# Mutating a minibinder against an E. coli TolC family protein

The target is a TolC family protein from Escherichia coli.

Target sequence: EFTAQNTRLTLIAEISTAWLTLAADNSNLALAKETMASAENSLKIILRQQQVATAAATDVSEAMSVYQQARASVASYQTQVMQDKNALNLLAGTTLAENLLPGTLESLPEQMISLVPAGVSSDVLLRRPDIQEAEHNLKSANADIGAAR

Starting binder sequence: NSRYRAIKEFAKITKKAAEKYKKILKEAKEEGAPEEAIFYIENVVLFKEALIENAKSFIERMEAQAQ

Every structure here is computed, and every outcome comes from comparing modelled interfaces, with nothing measured.

## 1. Position 36

Q: Is E to S at binder position 36 predicted to weaken or strengthen binding?

A: Neither; it holds steady. This second-helix position makes no lasting target contact with either side chain, which probably explains why the charge is dispensable. Binder N54 stops packing against target T17, at no evident cost. The starting design remains the parent.

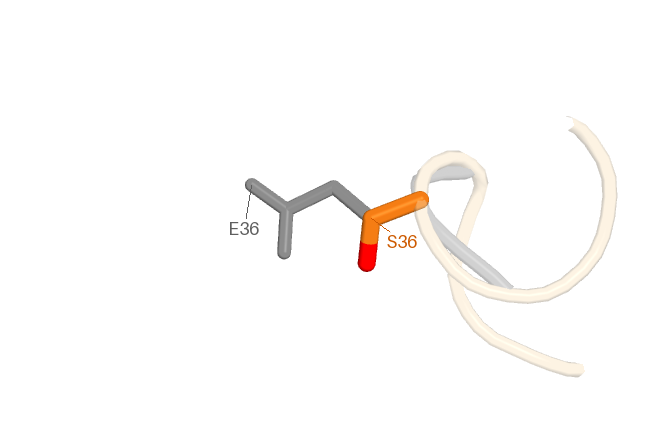
E to S at position 36, with the old binder overlaid on the new pose, the old side chain gray and the new orange; target residues, blue in these close-ups, are too distant to appear. These views use one predicted model apiece and draw its polar contacts as dashes; the discussion ignores those that don't recur across predictions.

## 2. Position 3

Q: Is the predicted effect of R to Y at position 3 on affinity enhancing, neutral or detrimental?

A: Detrimental. From the first helix, binder R3 hydrogen-bonds to target N28 and the backbone of S27, and forms a salt bridge with target E106. The mutant cannot be placed reliably. Tyrosine lacks arginine's charge and multiple hydrogen-bond donors, so it probably cannot sustain that network. The parent stays.

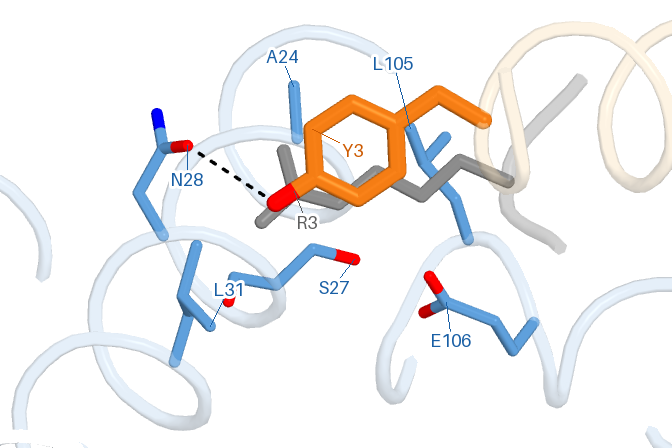
R to Y at position 3, with target S27, N28 and E106.

## 3. Position 33

Q: With A to P at position 33, would you expect the binder to bind less or more avidly than the parent?

A: Far less avidly, by prediction. Binder A33 lies in the loop and has no stable target contact, so contacts do not explain why the mutant's placement becomes uncertain. Proline restricts the backbone and may distort the turn between the helices. The mutation is dropped.

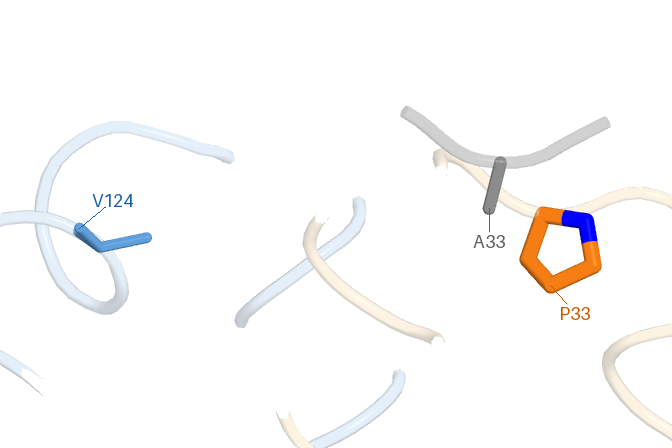
A to P at position 33, with target V124.

## 4. Positions 10 and 37

Q: Is F to R at position 10, together with A to G at position 37, harmful or helpful?

A: Harmful, the prediction suggests. Binder F10, in the first helix, rests on target L20, L108, P109 and M112, while binder A37, in the second, has no lasting contact. No dependable binding arrangement emerges. A charge would suit that hydrophobic patch poorly, but glycine may also loosen the helix, so the blame cannot be assigned. Neither is kept.

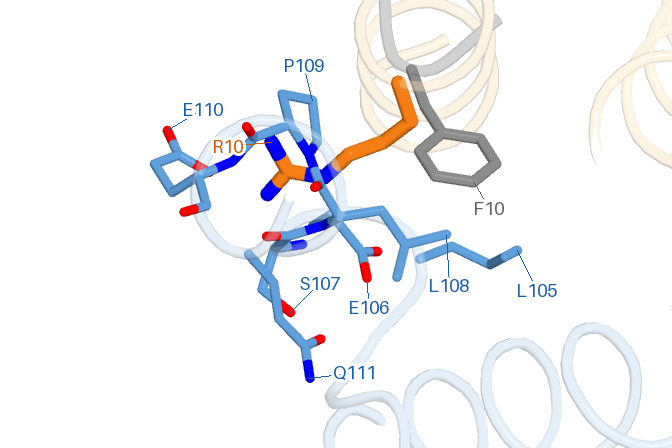
F to R at position 10, overlaid on the parent's pose, with target L105, E106, L108 and P109.

## 5. Positions 21 and 44

Q: Do Y to H at position 21 and V to L at position 44 weaken or strengthen modelled binding?

A: Neither; it is about level. Position 21 makes no stable contact either way, and the longer L44 only grazes target G119, S121 and S122. The binder shifts: A50 and L51 gain backbone hydrogen bonds with target S16, while packing on target W19 and T17 is lost. These changes may offset each other. The parent stands.

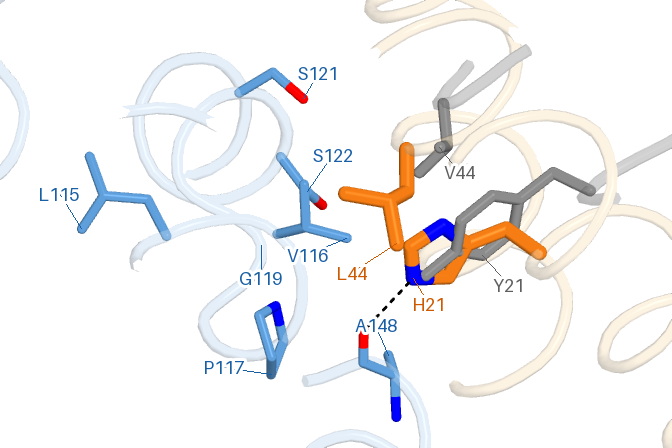
V to L at position 44 and Y to H at position 21, with target G119, S121 and S122.

## 6. Positions 3 and 31

Q: How would you classify R to I at position 3 with E to F at position 31: enhancing, neutral or detrimental?

A: Strongly detrimental to predicted affinity. The mutant has no trustworthy placement. Isoleucine cannot supply R3's hydrogen bonds or its salt bridge to target E106, whereas binder E31 only brushed target R127. Design 2 makes position 3 the likelier culprit, though F31 may contribute. Both are discarded.

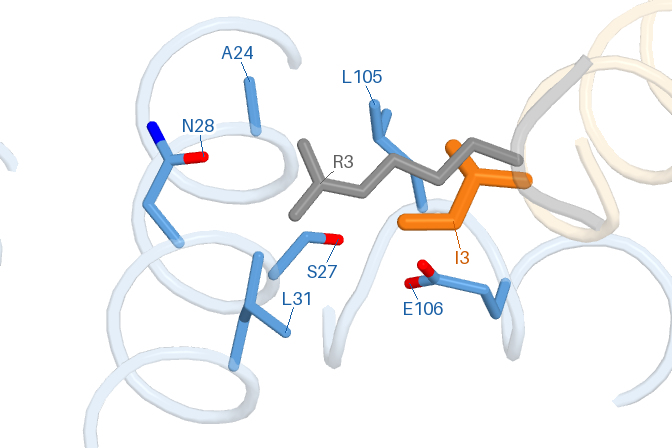
R to I at position 3, overlaid on the parent's pose, with target S27, N28 and E106.

## 7. Position 54

Q: Can you tell whether N to T at position 54 makes binding less or more avid?

A: It is predicted to be about equally avid. Binder N54, in the second helix, hydrogen-bonds to target S16 and T17 and packs on T17 and L20. T54 retains only the L20 contact, and the shifted binder also loses packing on target S16, W19 and A24. The contacts do not explain why this costs so little. The parent is unchanged.

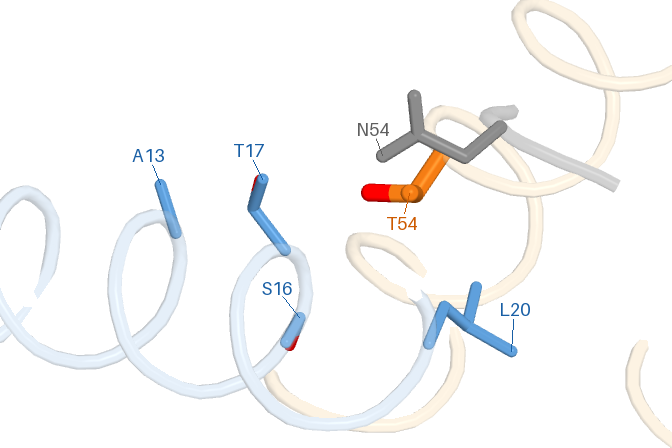
N to T at position 54, with target S16, T17 and L20.

## 8. Position 37

Q: Is A to R at position 37 harmful or helpful?

A: Helpful, according to the prediction. Neither side chain holds a steady target contact, but the binder repositions, and its A50 and L51 gain backbone hydrogen bonds with target S16. Those bonds also appeared in design 5 without benefit, so they are at best a partial explanation. This design, carrying R37, becomes the parent.

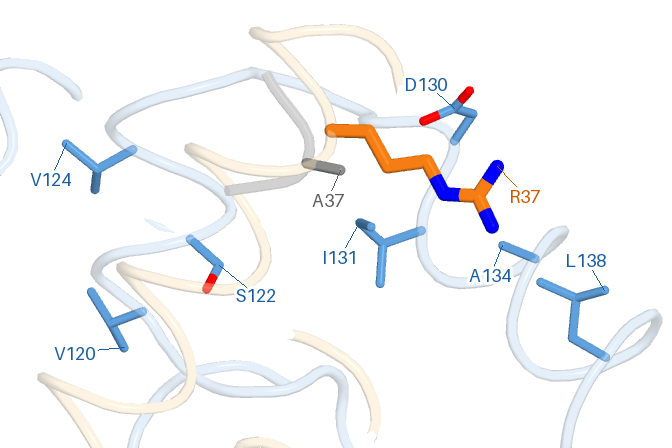
A to R at position 37, with target S122, V124, D130 and I131.

## 9. Position 51

Q: Does L to H at position 51 weaken or strengthen predicted binding?

A: It weakens it greatly. Binder L51, in the second helix, packs against target S16, W19 and L20, and its backbone hydrogen-bonds with S16. With histidine, the binder's position is uncertain. A rigid, polar ring probably fits poorly where leucine covered tryptophan and leucine side chains. L51 stays.

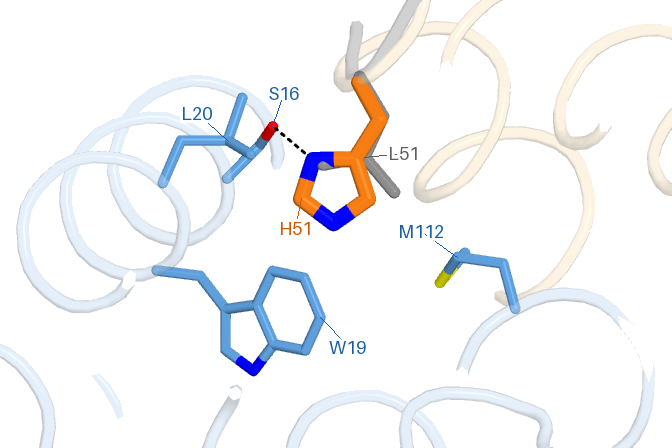
L to H at position 51, with target S16, W19, L20 and M112.

## 10. Position 13

Q: Would you class I to Y at position 13 as enhancing, neutral or detrimental?

A: Detrimental to modelled affinity. Both side chains pack from the first helix onto target P109, but the binder moves. Its R3 gains target L105 while losing both packing and a backbone hydrogen bond at target S27. The larger ring may be nudging the helix out of its preferred position. I13 is retained.

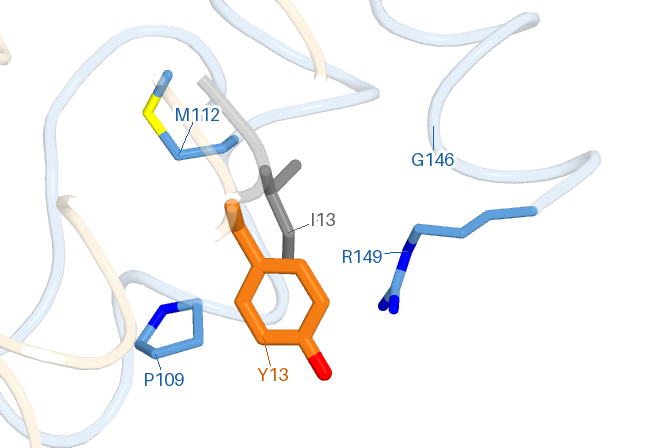
I to Y at position 13, with target P109 and M112.

## 11. Position 10

Q: Should the variant with F to V at position 10 bind less or more avidly than the parent?

A: Less avidly, in the prediction. In this parent, binder F10 spans target L20, L108 and M112; the valine variant finds no reliable placement. Valine is hydrophobic too, so the patch seems to need a ring's size and reach as well. That would also fit design 4. F10 stays.

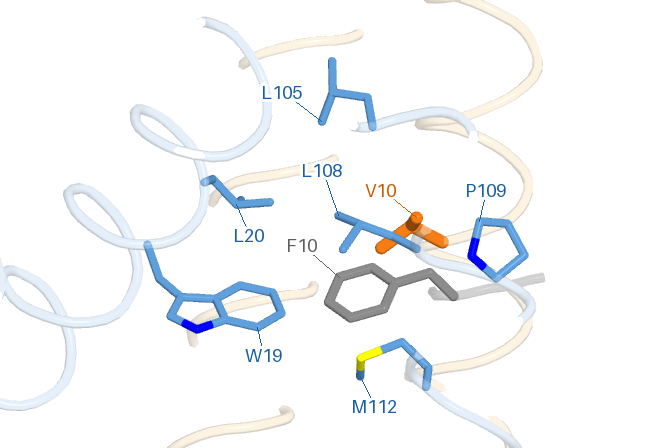
F to V at position 10, with target W19, L20, L108 and M112.

## 12. Position 7

Q: Is I to Q at position 7 harmful or helpful?

A: Very harmful, judging by the prediction. Binder I7 packs from the first helix against target L105, and with glutamine the complex cannot be modelled confidently. A polar amide is probably a poor partner for that leucine, and it may also disturb the binder's own packing. The mutation is dropped.

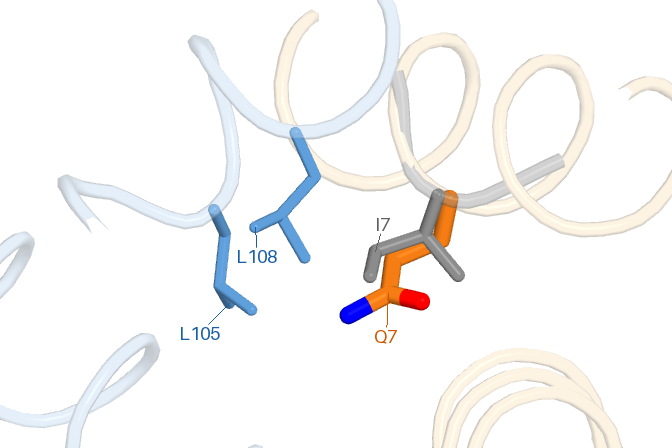
I to Q at position 7, overlaid on the parent's pose, with target L105 and L108.

## 13. Position 43

Q: Would you expect N to L at position 43 to weaken or strengthen binding?

A: It weakens predicted binding. Binder N43, in the second helix, hydrogen-bonds to target R8 and packs on target I12 and L125. Leucine merely packs on R8, and neighbouring binder E42 loses its salt bridge to that arginine. R8 appears to prefer a polar partner here. The parent is kept.

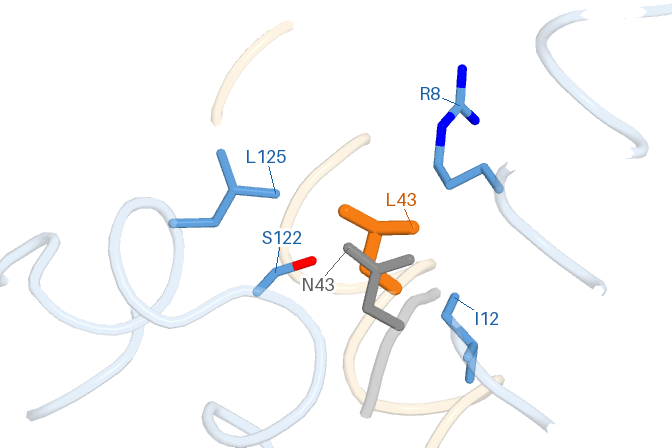
N to L at position 43, with target R8, I12 and L125.

## 14. Positions 37 and 62

Q: Taken together, are R to I at position 37 and M to R at position 62 enhancing, neutral or detrimental?

A: Detrimental to computed affinity. I37 gains packing on target L126, but R62 gives up methionine's light touch on target L105, and binder F58 loses target L20 and A24. The new hydrophobic contact apparently fails to compensate, though either mutation could cause the decline. Neither goes forward.

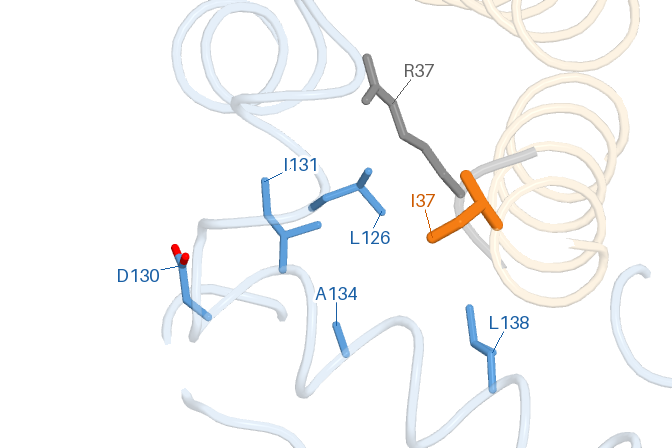
R to I at position 37, with target L126, D130 and I131.

## 15. Positions 6 and 62

Q: With A to H at position 6 and M to V at position 62, is binding less or more avid?

A: Less avid, as modelled. Binder A6, in the first helix, fits against target E106 and P109. H6 hydrogen-bonds to the E106 backbone but loses P109, and binder R3 loses its hold on target S27 and its packing on E106. V62 no longer brushes target L105. Histidine may crowd the site, but its effect is not isolated. The parent stands.

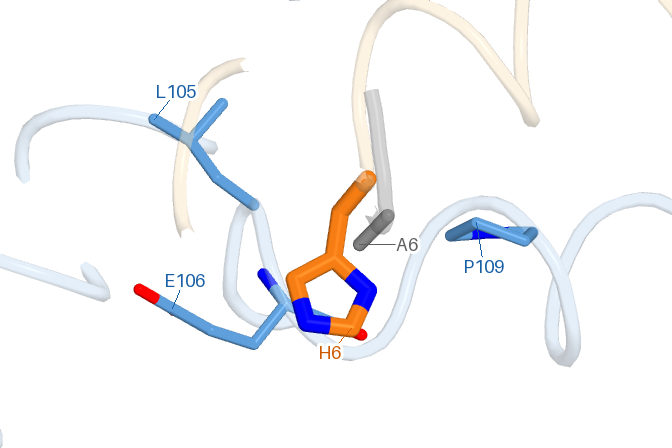
A to H at position 6, with target L105, E106 and P109.

## 16. Position 6

Q: Is A to E at position 6 harmful or helpful?

A: Severely harmful, the prediction indicates. Alanine's close fit against target E106 and P109 gives way to an uncertain placement. Glutamate adds bulk, as histidine did, and would also put a negative charge beside E106. Both designs suggest that this position favors a small side chain. A6 stays.

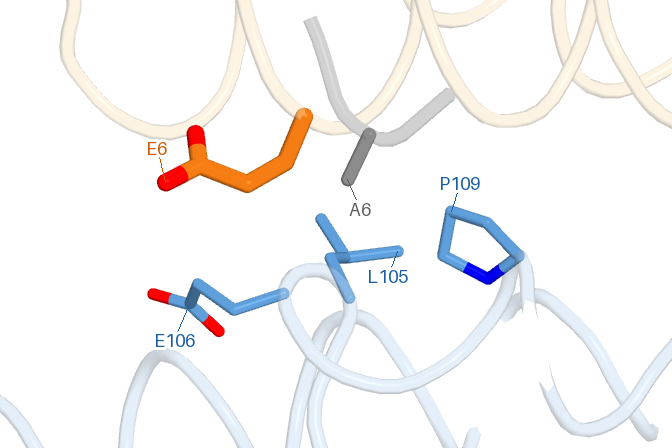
A to E at position 6, with target L105, E106 and P109.

## 17. Positions 43 and 50

Q: Do N to S at position 43 and A to G at position 50 weaken or strengthen binding?

A: They strengthen it, by prediction. Unlike leucine, S43 preserves the hydrogen bond to target R8, and it trades packing on target I12 and L125 for S122. G50 only skims target S16, which loses its hydrogen bonds with binder positions 50, 51 and 54. As the binder shifts, R3 gains target L105 and F47 loses target I12.

Smaller side chains may let the second helix settle differently, but the contacts do not clearly explain the gain, and neither mutation can be credited alone. Both join R37 in the new parent.

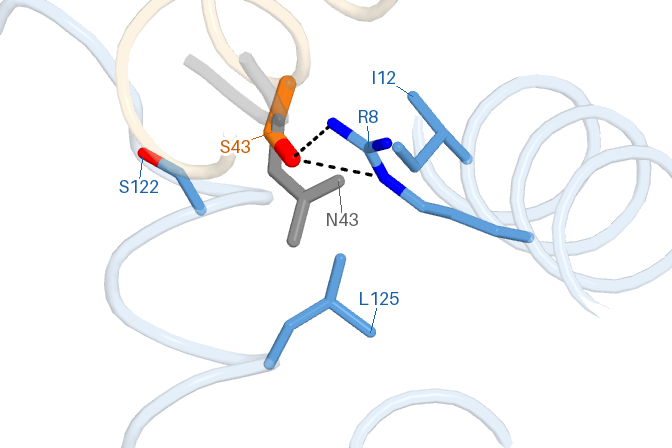
N to S at position 43, with target R8, I12, S122 and L125.

## 18. Position 54

Q: In this parent, is N to T at position 54 enhancing, neutral or detrimental?

A: Enhancing, for predicted affinity. T54 keeps asparagine's hydrogen bond to target T17 and its packing on T17 and L20. Binder F47 gains a backbone hydrogen bond with target S16 and F58 reaches target L105, although F10 loses target P109.

The same mutation was neutral in design 7, where it gave up bonds to S16 and T17. Here the S16 bond is already gone and the T17 bond survives, so threonine's value seems to depend on its surroundings. This design becomes the parent.

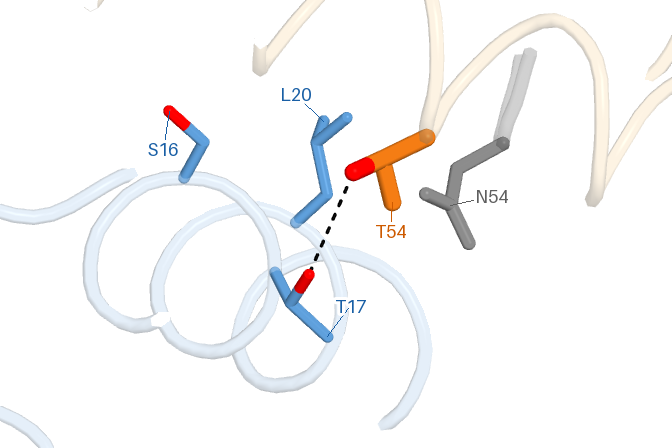
N to T at position 54, with target S16, T17 and L20.

## 19. Position 2

Q: Does S to K at position 2 make the binder less or more avid than the parent?

A: It is expected to be about equally avid. Binder S2, at the start of the first helix, just grazes target E106. Lysine packs against it but forms no salt bridge, perhaps because binder R3 already engages that charge. The parent is kept.

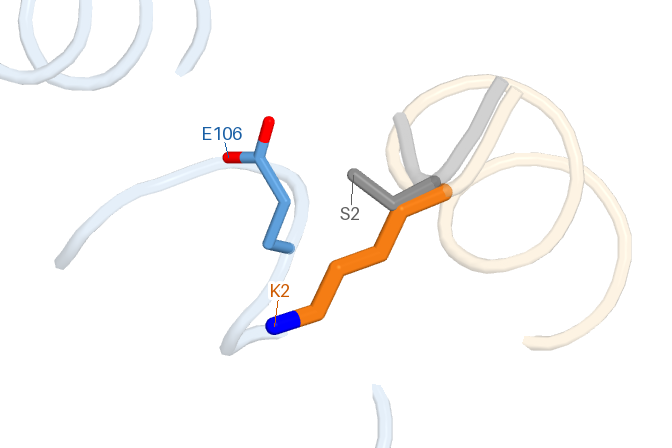
S to K at position 2, with target E106.

## What the target wants

Design 18 is the best overall, predicted to bind far better than the start and with a confidently modelled interface. It carries A to R at position 37, N to S at position 43, A to G at position 50 and N to T at position 54.

Final binder sequence: NSRYRAIKEFAKITKKAAEKYKKILKEAKEEGAPEERIFYIESVVLFKEGLIETAKSFIERMEAQAQ

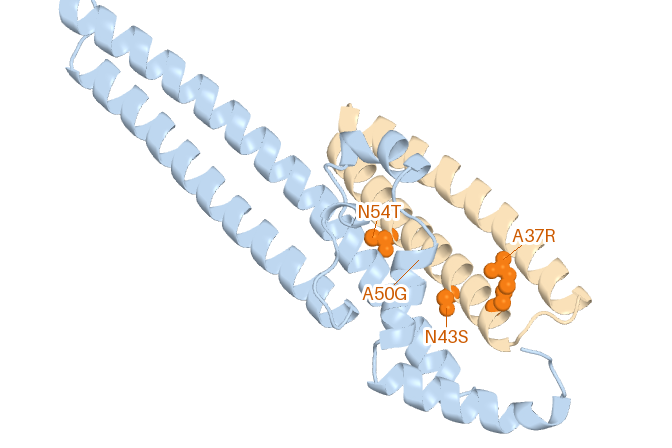
The final complex, with the target pale blue, the binder pale orange and the side chains that differ from the start as orange spheres.

On the binder's first helix, the predictions favor arginine at position 3 for target S27, N28 and E106, and a small residue at position 6 against target E106 and P109. They favor hydrophobic I7 and I13, and a large ring at position 10 to cover target W19, L20, L108 and M112.

On the second helix, they favor leucine at position 51 against target S16, W19 and L20, and polar partners for target R8: acidic E42 and a small hydrogen-bonding residue at position 43. Binder L46, F47 and F58, never mutated, supply further hydrophobic packing. T54 suits target T17 and L20 once R37, S43 and G50 are present; R37 itself helps without an evident direct contact.

The predictions argue against replacing R3, adding bulk at positions 6 or 13, shrinking F10, putting polar side chains at 7 or 51, placing leucine at 43, or introducing proline at loop position 33.